# A nanobody against an alder phosphotransfer protein

The binder covers a mostly helical surface of histidine-containing phosphotransfer protein 4-like from Alnus glutinosa, where a patch of phenylalanine, leucine and isoleucine is bordered by polar and charged residues. All structures and changes in binding described here are computed, and none is measured in the laboratory.

Target sequence: MASKSLEQQIATIRQSLFTEELILDEQFAKLEELEGEDDPNFAENFANIYLSESTKYIDTIEQTFEAIALDVAKLDECLDSFQRDSACLGANKVIIEITKMLHCCRRGDMEG

Starting nanobody: EVQLVESGGGLVQAGGSLRLSCVASGIDIDDFILAWYRQPPGNERDWVATILASLPYYADSVKGRFTVSRDNAKNTLYLQMNSLEPEDTATYYCWDKSNKIWGQGTLVTVSS

Numbering is sequential along each chain and follows no antibody scheme.

At the start, CDR2 supplies most of the interface. Its Thr50, Leu52, Leu55 and Tyr57 gather around target Phe46, while its Ser54 hydrogen-bonds to target Tyr57 and Asp85. Ile33 of CDR1 and Lys97 of CDR3 rest against target Leu34 and Phe42. Each trial modifies the running best, initially this design.

## 1. I33E/Y57S

Relative to the running best, I33E/Y57S is predicted to make an equivalent binder. Glu33 in CDR1 keeps target Phe42 but loses Leu34, and the small Ser57 in CDR2 keeps target Phe46 but loses Ile49. The lost contacts may matter little, or the changes may offset each other. The starting design stays.

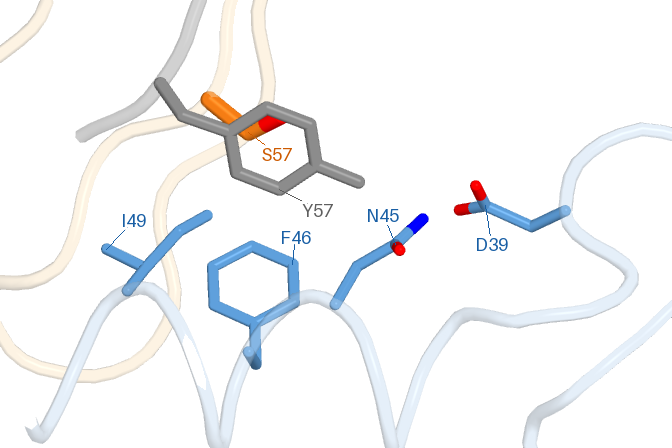
Y57S near target Asp39, Asn45, Phe46 and Ile49, with the old side chain gray, the new one orange and the target's residues blue. These views use one predicted model apiece and draw its polar contacts as dashes; some don't hold up in repeat predictions, and the text doesn't count them.

## 2. S54R

S54R in the binder weakens predicted binding. Ser54 hydrogen-bonds to target Tyr57 and Asp85, with its backbone also bonding to Asp85; the arginine variant cannot be placed reliably. Although arginine could pair with an aspartate, it is probably too long to replace a hydroxyl working at such close range.

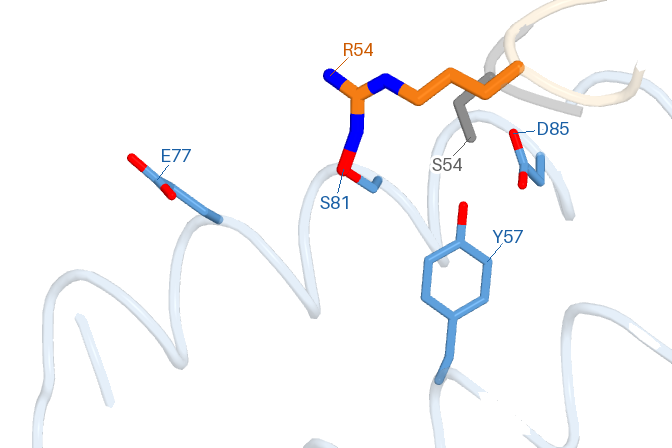
S54R beside target Tyr57, Glu77, Ser81 and Asp85.

## 3. T50N

The T50N variant is expected to bind about as well as the running best. Threonine and asparagine both lie against target Phe46, suggesting that either small polar side chain serves at this CDR2 position. Thr50 is retained.

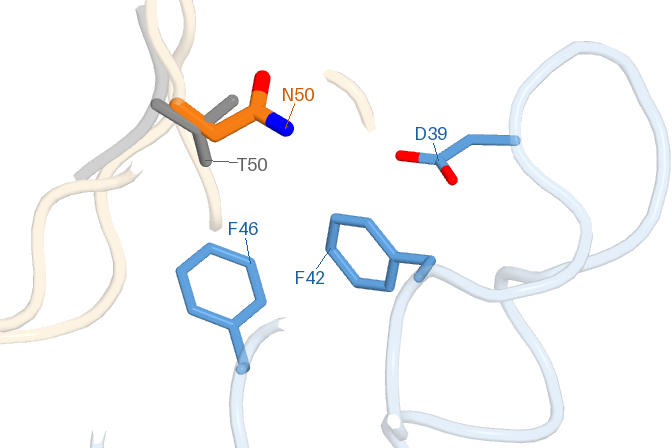
T50N with target Asp39, Phe42 and Phe46.

## 4. P56L

The P56L variant keeps its predicted affinity. Binder Pro56 only grazes target Ile49, and leucine does the same, so the larger hydrophobic group apparently finds little to bury itself against. Proline stays.

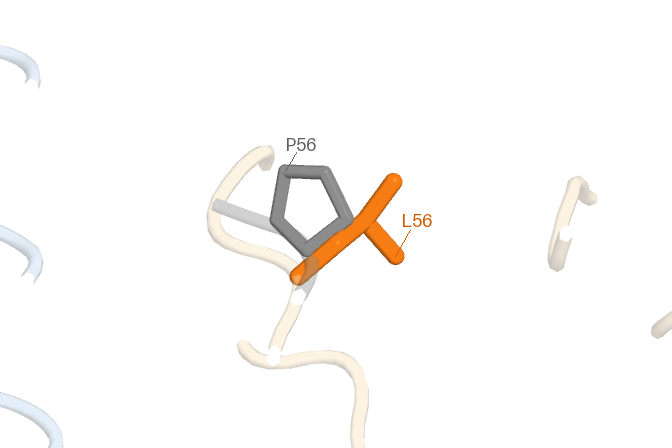
P56L, with no target residue close enough to be drawn.

## 5. I33V/L52G

In terms of predicted binding, I33V/L52G is a large step backward. Binder Ile33 had covered target Leu34 and Phe42, and Leu52 had covered Phe46 and Cys88; the variant's position on the target is uncertain. Both changes remove hydrophobic bulk, and glycine also loosens the loop, but their effects cannot be separated.

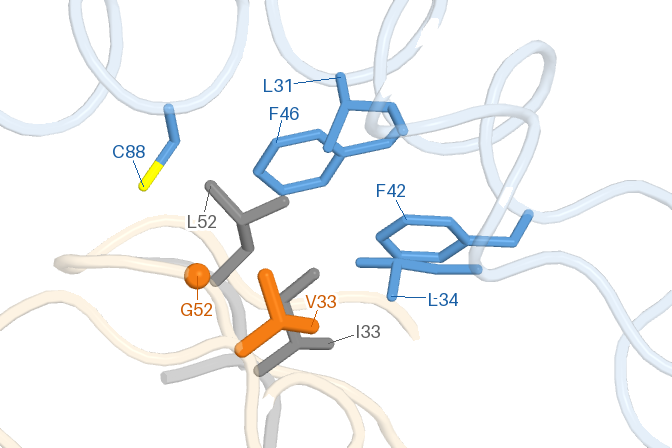
L52G and I33V among target Leu31, Leu34, Phe42, Phe46 and Cys88.

## 6. L55Y

Relative to the running best, L55Y makes a far poorer binder in the prediction. Leu55 of CDR2 nestles among target Phe46, Ile49, Tyr50, Glu53 and Asp85. With tyrosine, no dependable arrangement emerges, perhaps because the long, rigid ring does not fit this enclosed space.

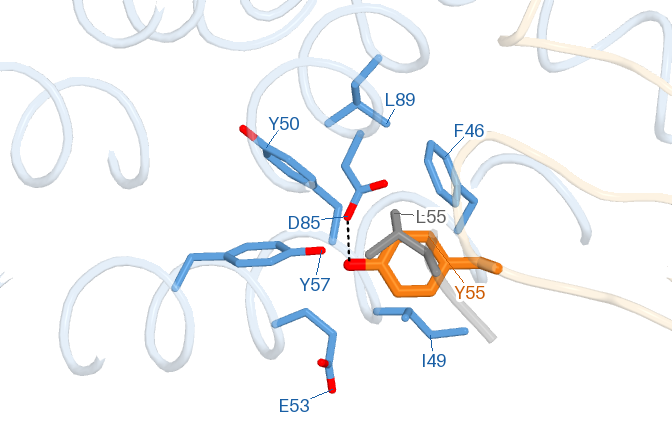
L55Y amid target Phe46, Ile49, Tyr50, Glu53, Tyr57, Asp85 and Leu89.

## 7. L55Q

L55Q weakens modelled binding and leaves the docking uncertain. Glutamine is fairly close to leucine in size, but it would bring a polar amide to the spot where leucine meets target Phe46, Ile49 and Tyr50. Burying that group without good hydrogen-bond partners is probably costly.

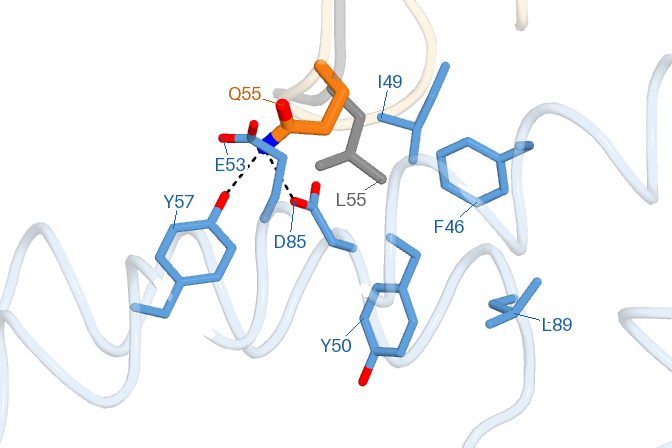
L55Q amid target Phe46, Ile49, Tyr50, Glu53, Tyr57, Asp85 and Leu89.

## 8. L55F

The L55F variant is expected to bind less well, and it too lacks a well-defined placement. Phenylalanine preserves leucine's hydrophobic character, so the hollow beside target Phe46 and Ile49 seems to select for shape as well as chemistry.

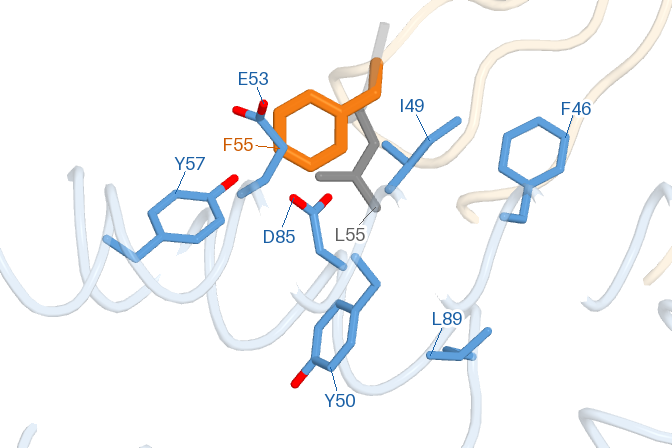
L55F amid target Phe46, Ile49, Tyr50, Glu53, Tyr57, Asp85 and Leu89.

## 9. L55R

The L55R variant loses much of its predicted affinity. Target Glu53 and Asp85 flank the leucine and might seem to invite a positive charge, but no trustworthy complex results. A long, charged side chain probably cannot reproduce leucine's snug nonpolar fit.

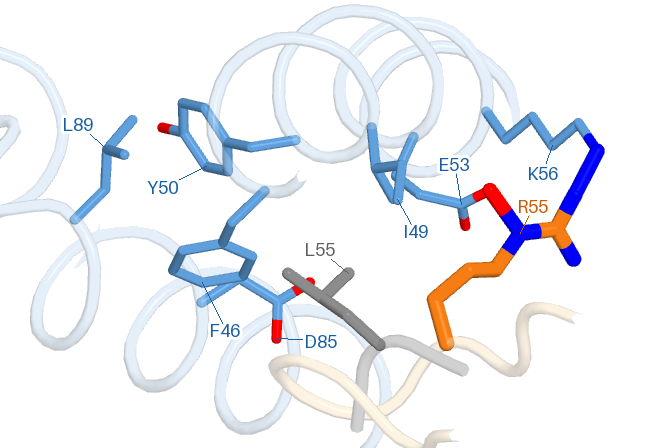
L55R amid target Phe46, Ile49, Tyr50, Glu53, Lys56, Asp85 and Leu89.

## 10. L52Y

In terms of predicted binding, L52Y is neither a gain nor a loss. Tyrosine retains leucine's contacts with target Phe46 and Cys88 and also reaches Leu31. This part of CDR2 appears to have room for a ring, without benefiting from it. The starting design remains the running best.

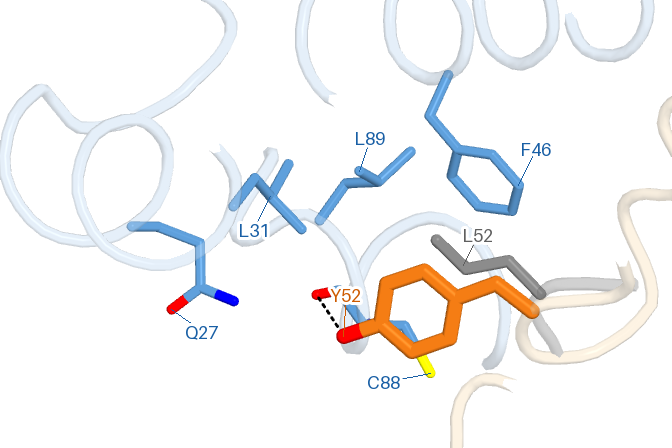
L52Y with target Gln27, Leu31, Phe46, Cys88 and Leu89.

## 11. Y57D

Relative to the running best, Y57D is predicted to make a far better binder. Like the tyrosine it replaces, binder Asp57 lies against target Phe46 and Ile49, so the contacts do not explain the gain. A short, charged side chain may suit the solvent-facing edge of the patch or the conformation of CDR2. This variant becomes the running best.

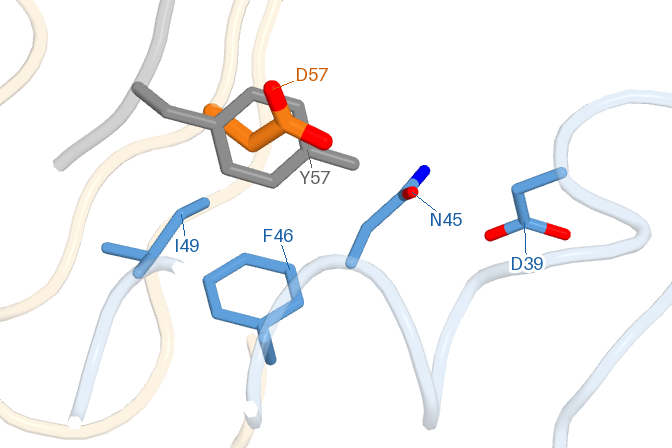
Y57D near target Asp39, Asn45, Phe46 and Ile49.

## 12. D57T

D57T in the binder greatly weakens computed binding. Threonine still meets target Phe46 but loses Ile49. That loss is a doubtful explanation, since tyrosine reached Ile49 and also fell far short of aspartate. Aspartate's particular charge or shape may matter more, and it stays.

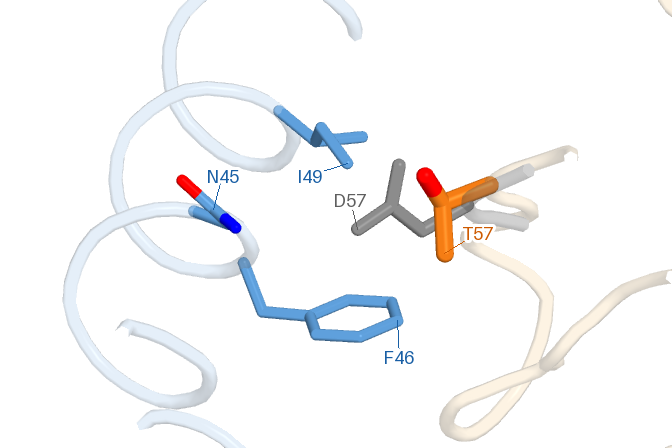
D57T beside target Asn45, Phe46 and Ile49.

## 13. L55T

The L55T variant is expected to bind far worse, and its placement is unresolved. Threonine is shorter and more polar than leucine and would probably leave the space between target Phe46, Ile49 and Tyr50 partly empty. A smaller side chain thus fares no better than the larger ones.

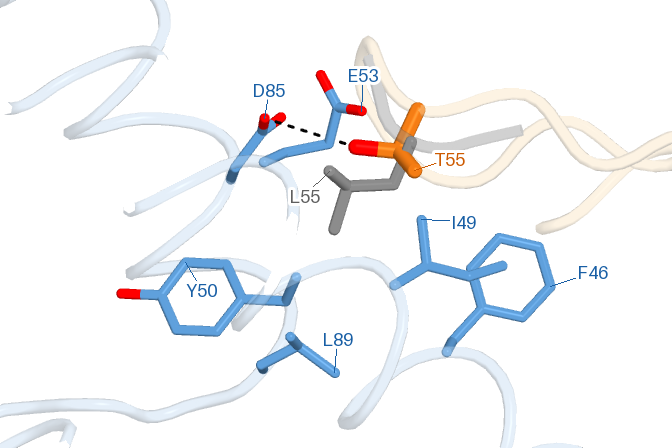
L55T amid target Phe46, Ile49, Tyr50, Glu53, Asp85 and Leu89.

## 14. D30W/I33F

The D30W/I33F variant suffers a large drop in predicted affinity. Neither aspartate nor tryptophan at CDR1 position 30 makes a lasting contact. Ile33 in the running best touches target Phe42, whereas Phe33 meets Leu31 and Leu34 instead. The shifted packing or the extra bulk in the loop could be responsible; neither change is tested alone.

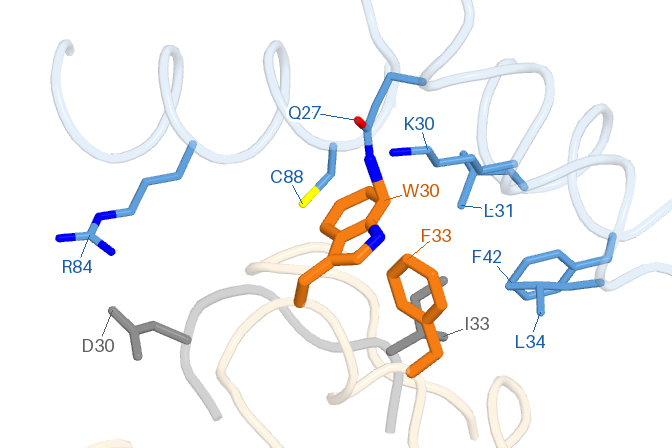
I33F and D30W with target Gln27, Lys30, Leu31, Leu34, Phe42, Arg84 and Cys88.

## 15. T50W/D57L

In terms of modelled binding, T50W/D57L is a major step backward. Binder Trp50 extends beyond target Phe46 to Asp39 and Phe42, and Leu57 adds target Asn45 to Phe46 and Ile49. Meanwhile, binder Lys97 loses its contact with Phe42. Crowding by tryptophan and removal of the aspartate are both plausible causes, and the added contacts do not compensate.

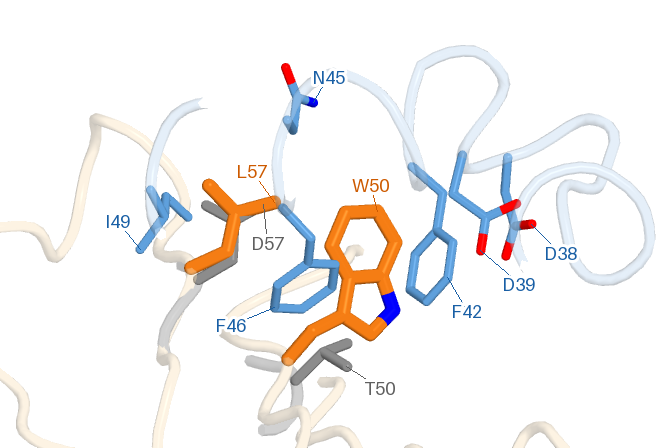
D57L and T50W with target Asp38, Asp39, Phe42, Asn45, Phe46 and Ile49.

## 16. L52I/L55Y

Relative to the running best, L52I/L55Y is predicted to make a much poorer binder. Leu52 had touched target Leu31, Phe46 and Cys88, and Leu55 had filled the neighboring hollow; the variant has no reliable docking. L55Y alone was already very unfavorable in the starting design, so little can be inferred about isoleucine.

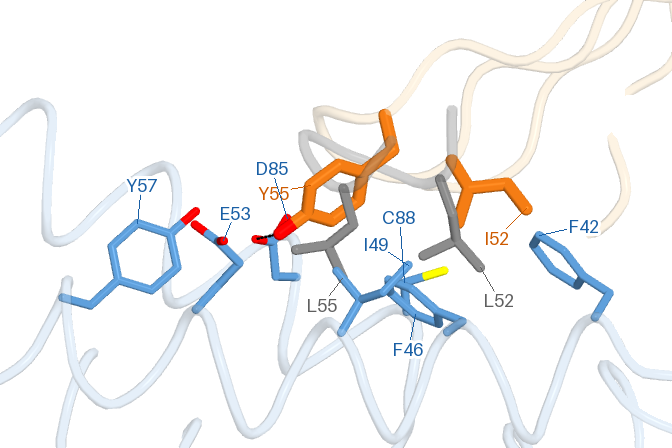
L55Y and L52I among target Phe42, Phe46, Ile49, Glu53, Tyr57, Asp85 and Cys88.

## 17. D30E

D30E in the binder leaves predicted binding essentially as is. The longer glutamate forms a salt bridge with target Arg84, where aspartate had no persistent contact. An exposed ion pair competes with water, which may explain the lack of benefit. Asp30 is retained.

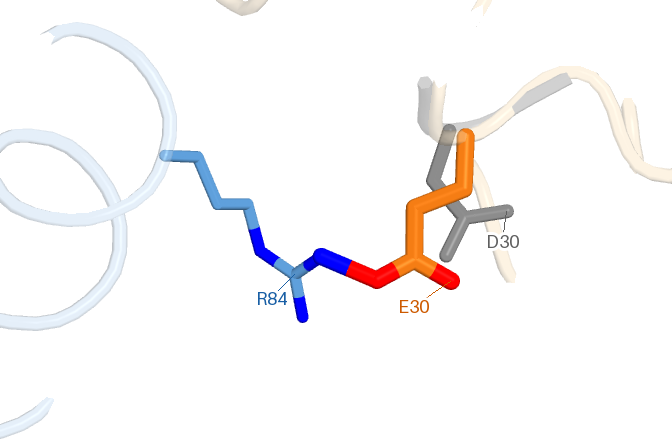
D30E beside target Arg84.

## 18. T50V

The T50V variant is expected to bind less well. Valine has nearly the shape of threonine and still touches target Phe46, so the contacts offer no explanation. Since asparagine was tolerated in the starting design, a polar group may be useful here. Thr50 stays.

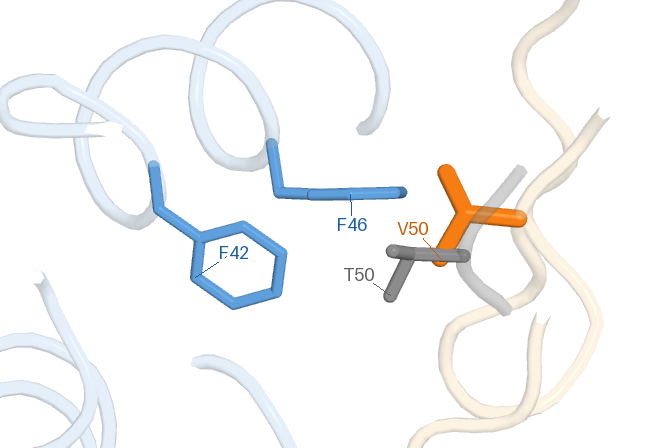
T50V with target Phe42 and Phe46.

## 19. P56V/S98N

The P56V/S98N variant gains predicted affinity. Val56 in CDR2 brushes target Phe46 and Ile49, as proline does in the running best. Asn98 in CDR3 just reaches target Leu34, where serine had no stable contact. Such light contacts hardly explain the gain, and neither change can be credited alone. Both are carried forward.

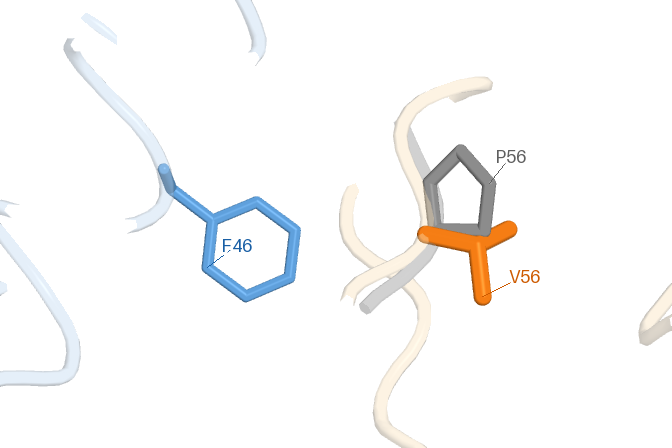
P56V near target Phe46.

## The resulting design

The best design overall carries P56V/Y57D/S98N. It is predicted to bind far better than the start, and its modelled interface is of moderate confidence.

Final nanobody: EVQLVESGGGLVQAGGSLRLSCVASGIDIDDFILAWYRQPPGNERDWVATILASLVDYADSVKGRFTVSRDNAKNTLYLQMNSLEPEDTATYYCWDKNNKIWGQGTLVTVSS

The CDR2 core is preserved, with Ala53 lying against target Arg84, Asp85 and Cys88. Around it, binder Asp30 and Asp31 now form salt bridges with target Arg84, although neither was changed. Binder Lys97 pairs with target Asp39 and hydrogen-bonds to the backbone of Leu34.

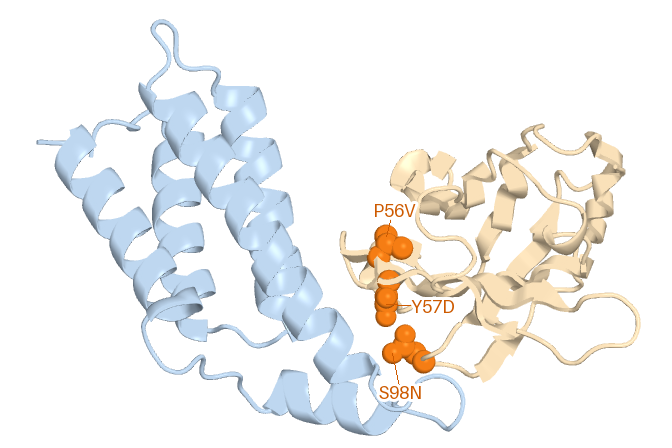
The whole final complex, with the target pale blue, the binder pale orange and the side chains that differ from the start as orange spheres.

## What this target wants from a binder

The predictions favor a CDR2 fitted closely around target Phe46. Leucine at binder position 55 outperforms every aromatic, polar or charged replacement tried, and serine at 54 is preferred to arginine for reaching target Tyr57 and Asp85. Aspartate at 57 gives the clearest gain. Position 52 accepts leucine or tyrosine, while 50 favors a small polar residue over valine.

Toward the rim, the favored design keeps Ile33 and Lys97 against target Phe42, has acidic CDR1 residues facing target Arg84, and includes Val56 and Asn98 as a pair. The predictions argue against disturbing Leu55, Ser54 or Asp57, shrinking positions 33 and 52 together, or adding bulky side chains simply to touch more of the target.